# Mutating a nanobody against a THUMP-like domain

The target is a THUMP-like domain-containing protein from Propionibacteriaceae.

Target sequence: MAAPQAFVYEPDGAVVRAGLTDELARLLRADRLDAHAAYLTAPHHLPTPFAEAFAVSEVLPFDEKALRAWVRERGVGTLEIKKRGLDVDPAALRRRLKPKGRAAATLILTPSPSGALALVCSRA

Starting nanobody, numbered sequentially rather than by an antibody scheme: QVQLQESGGGLVQAGGSLRLTCALSERISSKFYLGWFRQPPGKEREFVASLYVPNGIPHYTDSVKGRFTISRDNAENTLYLQMNSLKTEDTAVYYCAAGNYSSGGDPEYWEYWGQGTQVTVSS

Modelled complex:
């Protein structure tokens, strides 16, 4: 397992259901972010049909106060929220974060050994 | 024992330049965020700049954008703040810091701190 690197991969659902996430990690030379959620991370971008890749620009704690402050500071209005392995409703969270700005952003929510994280990303 | 150590502060005239240096222990060099904060006289500590180590993307507070540059030398385990076009308003104790989160510049989310170096900008 590794802390977030420059890229995060979301394995295709079929890969996860087939139990092939660790094989995909080996192919990508990537590591799991957490033992219980199917996100992978690496310092490099390797295109693959088996996962969607995201470039990480910021790492935030999964803390609603911190996320609301970040939304305001960065002027985020169009907010996509993705998650695995956390008991959170993305649509309800998005409404509570009140994204009213002009910028677009994607958050990936994931557990990790150091606690739940919110990764600010863009599709690679 | 010392995890982060600032140096390079001093007295400089307005319009001048100064380069701050922060020596990092190997323990700190694994953190994903390195940054600079400052505490002006009689004010709370405030965010200046941060660097997301894995991709080198910097962030700056608006008042220093275009004048200050944050950078890192991996070989020397050193963080820098190049400060150009200094103003009297830049007078403060400057702190380097490290952590795993940007947190919008909120100091409570930064885990490790230096002891500070004084920068005084005279008119």
């Amino acid at each position: 397992m590794a802390a977030p690197q420059a890229f995060v991969y979301e394995p295709d659902g079929a890969v996860v259901r087939a139990g092939l996430t660790d094989e995909l990690a080996r192919l990508l030379r990537a590591d799991r972010l957490d033992a219980h959620a199917a996100y992978l991370t690496a310092p490099h971008h390797l295109p693959t049909p088996f996962a969607e890749a995201f470039a990480v620009s910021e790492v935030l704690p999964f803390d609603e106060k911190a996320l609301r402050a970040w939304v305001r500071e960065r002027g985020v209005g169009t907010l996509e929220i993705k998650k695995r392995g956390l008991d959170v409703d993305p649509a309800a969270l998005r409404r509570r974060l009140k994204p009213k700005g002009r910028a677009a952003a994607t958050l990936i929510l994931t557990p990790s050994p150091s606690g739940a994280l919110a990764l600010v990303c863009s599709r690679a | 024992q010392v995890q982060l150590q600032e140096s390079g502060g001093g007295l400089v005239q307005a319009g001048g330049s100064l380069r701050l240096t922060c020596a990092l222990s190997e323990r700190i060099s694994s953190k994903f965020y390195l940054g600079w904060f400052r505490q002006p006289p009689g004010k709370e500590r405030e965010f200046v700049a941060s660097l997301y180590v894995p991709n080198g993307i910097p962030h700056y507070t608006d008042s220093v954008k275009g004048r200050f540059t944050i950078s890192r030398d991996n070989a020397e385990n050193t963080l820098y703040l190049q400060m150009n076009s200094l103003k009297t308003e830049d007078t403060a104790v400057y702190y380097c810091a490290a952590g795993n989160y940007s947190s919008g510049g909120d100091p409570e989310y930064w885990e490790y701190w230096g002891q500070g170096t004084q920068v005084t900008v005279s008119s």

All structures and binding effects described here are computed predictions, not measurements.

## F32L

Is F32L favourable for binding? It is predicted to be strongly favourable. In the nanobody's CDR1, F32 rests against A3 and P4 near the target's N-terminus. Leucine keeps P4 and trades A3 for V59, on a target strand, while the binder's Y52 gains a hydrogen bond to the backbone of target Q5. The smaller, branched side chain probably fits between P4 and V59 better than a flat ring. This candidate becomes the working design.

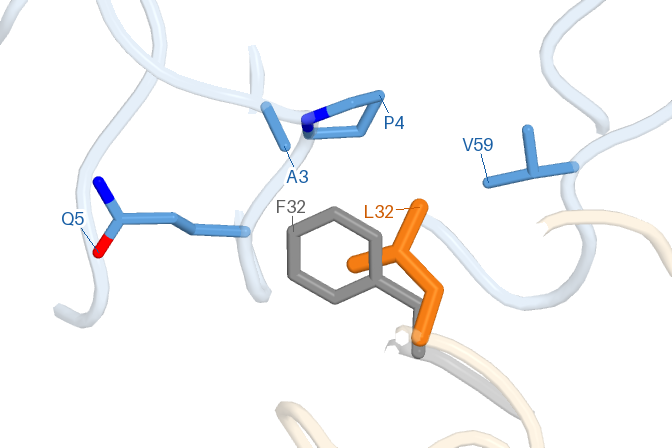
F32L beside target A3, P4, Q5 and V59, with the old side chain in gray, the new one in orange and target residues in blue. Dashes in these pictures mark polar contacts in a single prediction; some don't hold up in repeat predictions, and the text doesn't count them.

## S102H

Is S102H deleterious to binding? Yes, severely so in the model. S102, in CDR3, lies against target E58 and hydrogen bonds to it, while its backbone pairs with that of V59. Histidine keeps only the backbone bond, and CDR2 loses contacts with target P4, S57 and R74. A bulky ring seems unable to stand in for a small hydroxyl this close to the strand. The working design keeps S102.

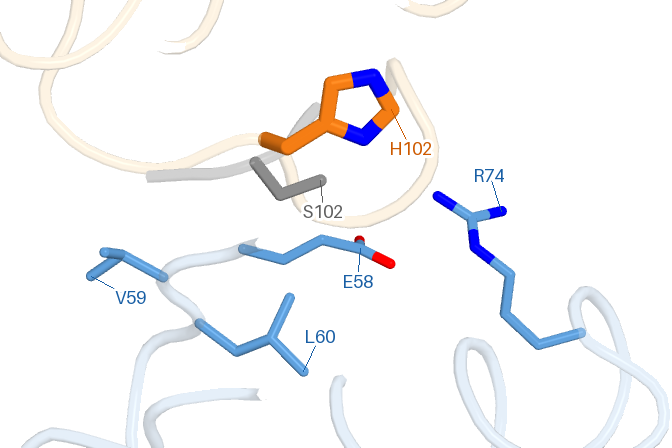
S102H with target E58, V59, L60 and R74.

## Y52F/G104W

How does Y52F/G104W affect the bound state? The modelled complex is stabilised. In CDR2, losing the Y52 hydroxyl removes hydrogen bonds to the backbone of target P4 and Q5, but the ring stays on V56 and V59 and adds S57. In CDR3, G104 only grazes target E73, whereas tryptophan spreads across W70 and the helix residues E73 and R74.

That new surface plausibly outweighs the losses, which include the bond from binder Y109 to target D63, though this candidate cannot separate the mutations. Both enter the working design.

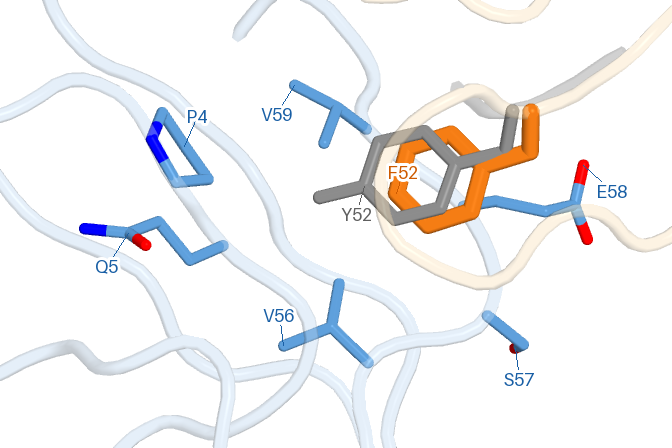
Y52F with target P4, Q5 and V56 through V59.

## Y101S

What does Y101S mean for target engagement? Engagement is expected to be much weaker. The CDR3 tyrosine covers a hydrophobic patch formed by target V59, L60, P61 and L117, and serine reaches only L60. Binder Y109 recovers its bond to target D63, but that apparently cannot make up for uncovering so much nonpolar surface. Y101 stays.

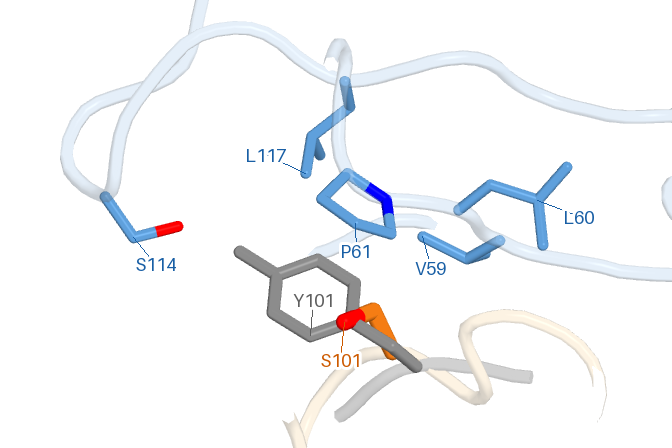
Y101S with target V59, L60, P61, S114 and L117.

## Y101L/W104Y

Is Y101L/W104Y favourable or unfavourable? The prediction is unfavourable. Leucine at 101 holds target V59 and P61 but misses L60 and L117. Tyrosine at 104 touches A69 and E73, giving up W70 and R74. Both CDR3 side chains get smaller, and either could account for the decline. Neither is carried forward.

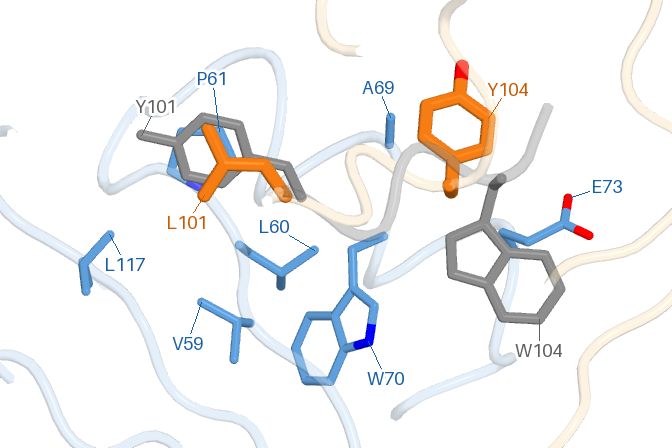
Y101L/W104Y with target V59, L60, P61, L117, A69, W70 and E73.

## L32F/S102T/G105S

Does L32F/S102T/G105S harm binding? Yes, the predicted damage is large. The model cannot place this candidate reliably, so there are no new contacts to read. It undoes the helpful leucine beside target P4 and V59, adds a methyl group to the serine that bonds to E58, and puts a side chain at CDR3 position 105, which had no stable contact. The reversion is a reasonable suspect, but blame cannot be assigned. The working design is unchanged.

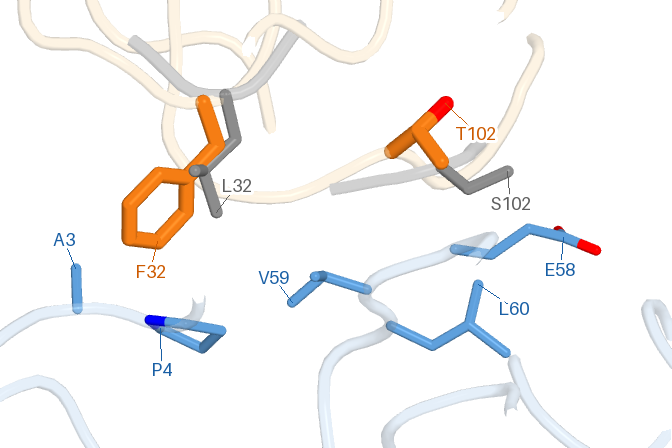
L32F and S102T with target A3, P4, E58, V59 and L60.

## Y33W/Y101S

What happens to the bound state with Y33W/Y101S? It is predicted to be greatly destabilised, and no dependable binding arrangement emerges. Y33, in CDR1, had been hydrogen bonding to the backbone of target V59, while Y101 covered the hydrophobic patch. Since Y101S is already very costly alone, this says little about tryptophan at 33. Both mutations are dropped.

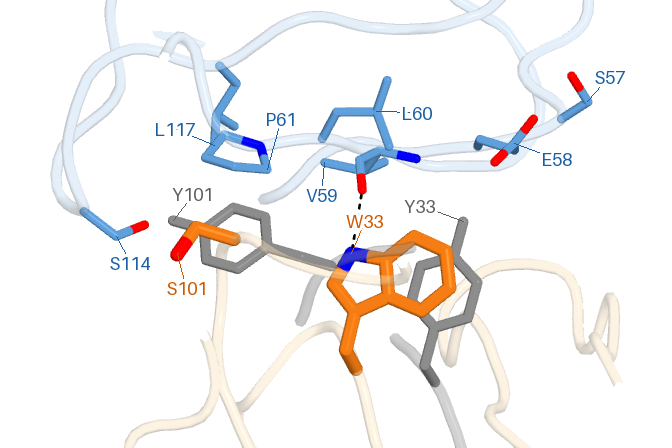
Y33W/Y101S with target S57 through P61, S114 and L117.

## L32Y

How should L32Y change engagement? The model points to far weaker engagement. Tyrosine touches target A3 and V59 but loses P4. Over in CDR3, Y101 loses target L117 and Y109 loses P61. Both phenylalanine and tyrosine have now fared much worse than leucine here, suggesting that an aromatic ring at 32 shifts how the whole nanobody sits. L32 is retained.

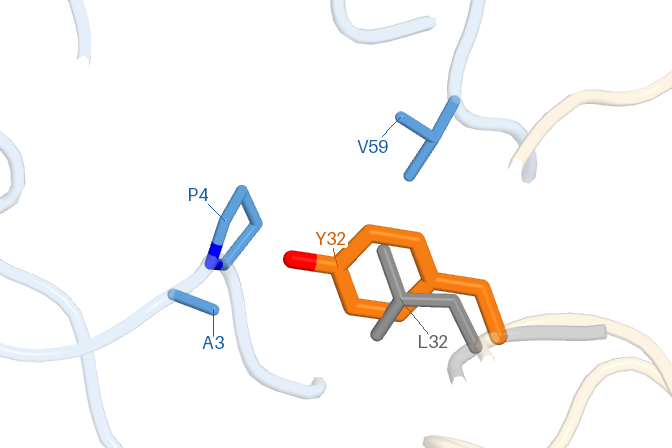
L32Y with target A3, P4 and V59.

## Y33H/V53T/G105S

Does Y33H/V53T/G105S favour binding? Yes, according to the prediction. Histidine at 33 preserves the hydrogen bond to the backbone of target V59 and also nestles against that residue. Serine at 105 hydrogen bonds to target E73 through both backbone and side chain, where glycine had no lasting contact. CDR2 position 53 makes no consistent contact as either valine or threonine.

Nearby, binder N55, I57 and H59 gain contacts with target A6, S57 and E58 respectively, while W104 loses W70. The E73 bonds are an attractive explanation, but no mutation is isolated. All three join the working design.

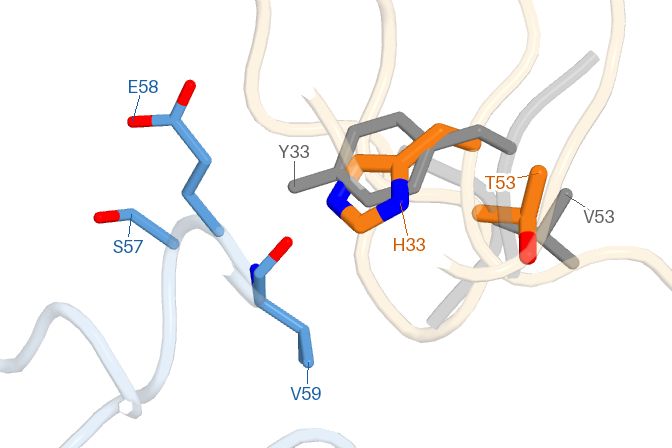
Y33H and V53T with target S57, E58 and V59.

## P54A/N100G/W104G

Is P54A/N100G/W104G detrimental? Yes, it is computed to be highly detrimental. CDR2's P54 sits against target Q5 and A6, and alanine keeps only Q5. In CDR3, glycine at 100 loses a faint contact with V59, and glycine at 104 gives up the hold on E73 and R74. The bond from S102 to target E58 and the backbone bond from S105 to E73 also disappear. Two extra glycines may leave CDR3 too loose. The candidate is set aside.

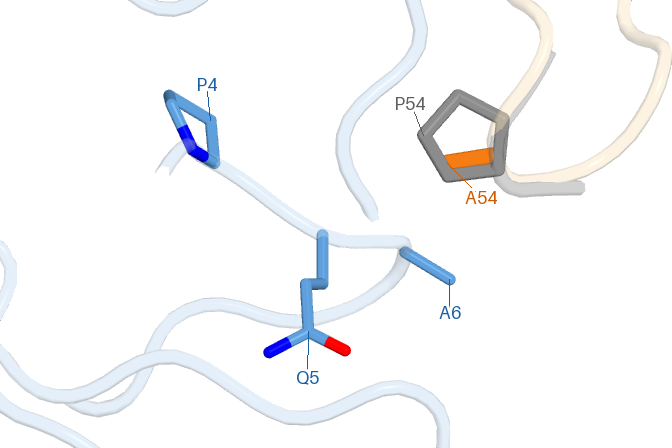
P54A with target P4, Q5 and A6.

## H33L/I57N/W104G

How does the complex respond to H33L/I57N/W104G? It is heavily destabilised in the model, which finds no trustworthy orientation. Leucine cannot make a side-chain hydrogen bond to the backbone of target V59, asparagine replaces the nonpolar CDR2 residue lying on S57, and glycine removes the ring over E73 and R74. Any of these could contribute, and none is kept.

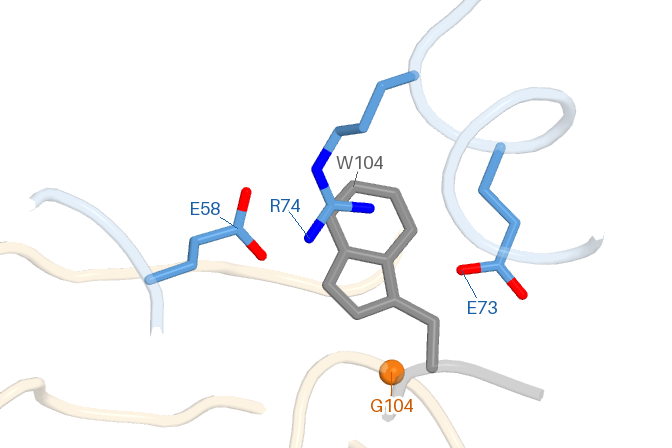
W104G with target E58, E73 and R74.

## L32I/F52M

What is the consequence of L32I/F52M for engagement? It is probably much weaker, and the predicted placement is too uncertain to interpret. L32 had bridged target P4 and V59, and F52 had lain along V56 through V59. Both replacements are hydrophobic, but isoleucine branches nearer the backbone and methionine lacks a flat ring, so shape seems to matter at one or both sites. The working design stands.

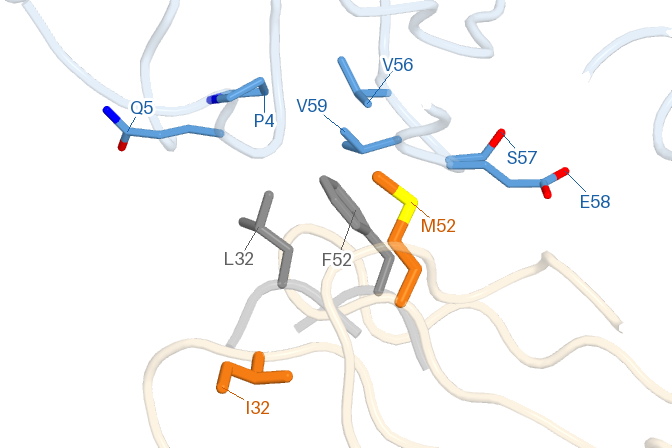
L32I/F52M with target P4, Q5 and V56 through V59.

## W104G

Is W104G alone favourable or unfavourable? It is modelled as unfavourable. Tryptophan leans on target E73 and R74, while glycine merely brushes them, along with L60 and W70. The broad indole probably helps by covering the nonpolar stems of those charged side chains. The decline is smaller than in either triple mutant containing W104G, implying that the accompanying mutations added harm. W104 remains.

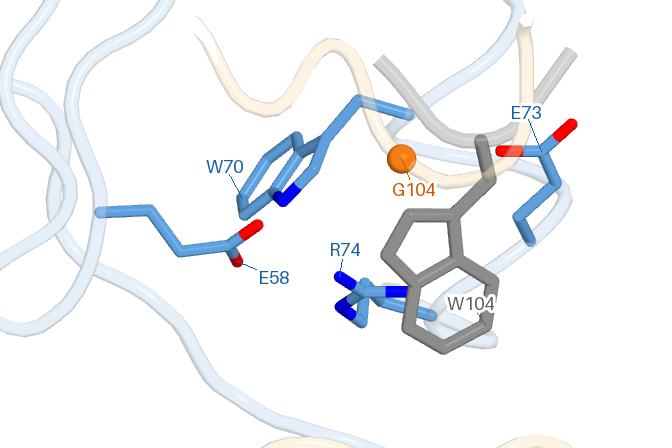
W104G with target E58, W70, E73 and R74.

## F52Q/H59Y

Does F52Q/H59Y impair binding? Yes, the predicted impairment is severe, with no reliable model of the interface. Glutamine replaces the ring lying along the target strand with a flexible polar chain. Tyrosine replaces the binder's H59, which hydrogen bonded to the backbone of target S57 and touched E58. Both changes disturb CDR2's hold on the same strand, and their effects cannot be separated. Neither is adopted.

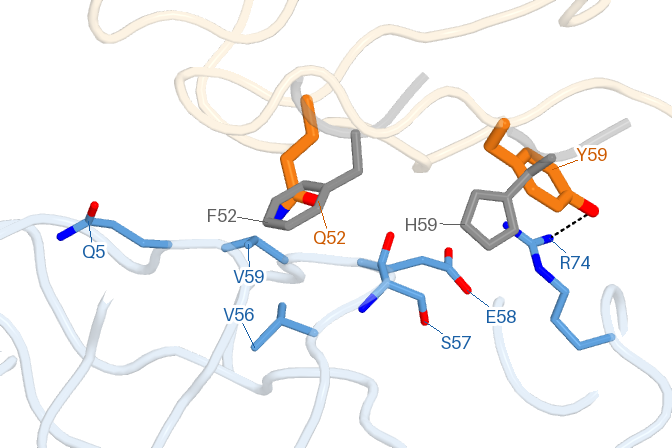
F52Q/H59Y with target Q5, V56 through V59 and R74.

## N55M/Y109L

What does N55M/Y109L do to the bound state? The computed complex is destabilised. Methionine at CDR2 position 55 keeps target A6 and adds F7, but loses asparagine's hydrogen bond to the backbone of V56. Leucine at CDR3 position 109 touches target P61, as tyrosine did. The lost bond is the most visible cost, though the smaller side chain at 109 may also matter. The working design keeps N55 and Y109.

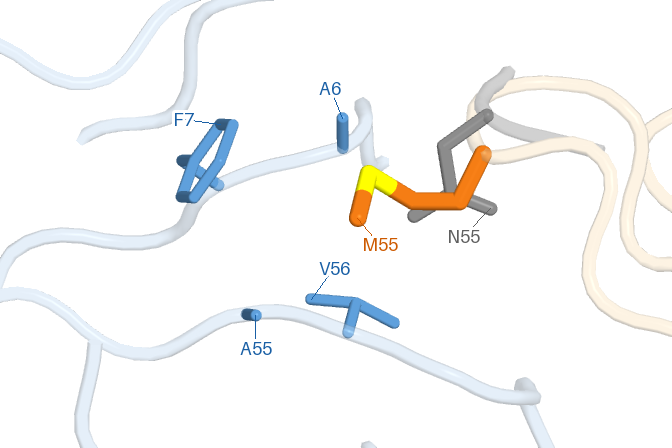
N55M with target A6, F7, A55 and V56.

## The resulting design

The best design carries F32L/Y33H/Y52F/V53T/G104W/G105S. It is predicted to bind far better than the starting nanobody, with a confidently modelled interface.

Final sequence: QVQLQESGGGLVQAGGSLRLTCALSERISSKLHLGWFRQPPGKEREFVASLFTPNGIPHYTDSVKGRFTISRDNAENTLYLQMNSLKTEDTAVYYCAAGNYSSWSDPEYWEYWGQGTQVTVSS

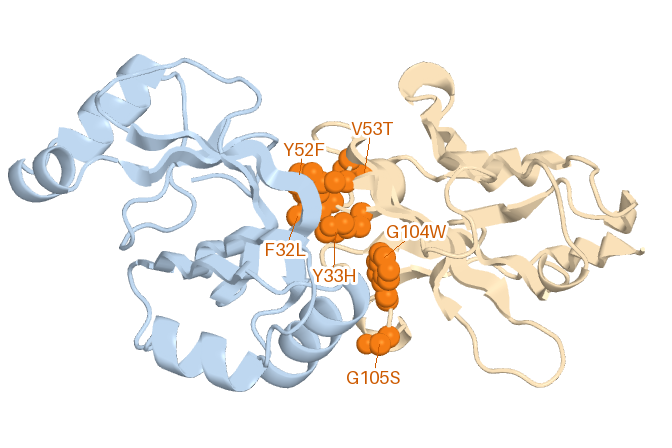
The final complex, with the target in pale blue, the binder in pale orange and side chains that differ from the start as orange spheres.

## What this target wants from a binder

The predictions favour a binder built around the target's V56 to P61 strand, combining nonpolar cover with hydrogen bonds to its backbone. The clearest preferences, each tested by a single mutation, are leucine at binder position 32 between target P4 and V59, a large aromatic at 101 over the V59, L60, P61 and L117 patch, a small serine at 102 beside E58, and tryptophan at 104 against the helix at E73 and R74.

Support for the rest comes from combined mutations and is less certain. The favoured design lays F52 along the strand and uses polar side chains at 33, 55 and 59 to bond to the backbone of target V59, V56 and S57 respectively. Its S105 bonds to target E73, while P54, I57 and Y109 supply the surrounding packing.

The predictions argue against aromatic rings at 32, bulk at 102 and small residues at 101 or 104. More tentatively, they discourage giving up the ring at 52 or trading a hydrogen bond to the strand for extra hydrophobic contact.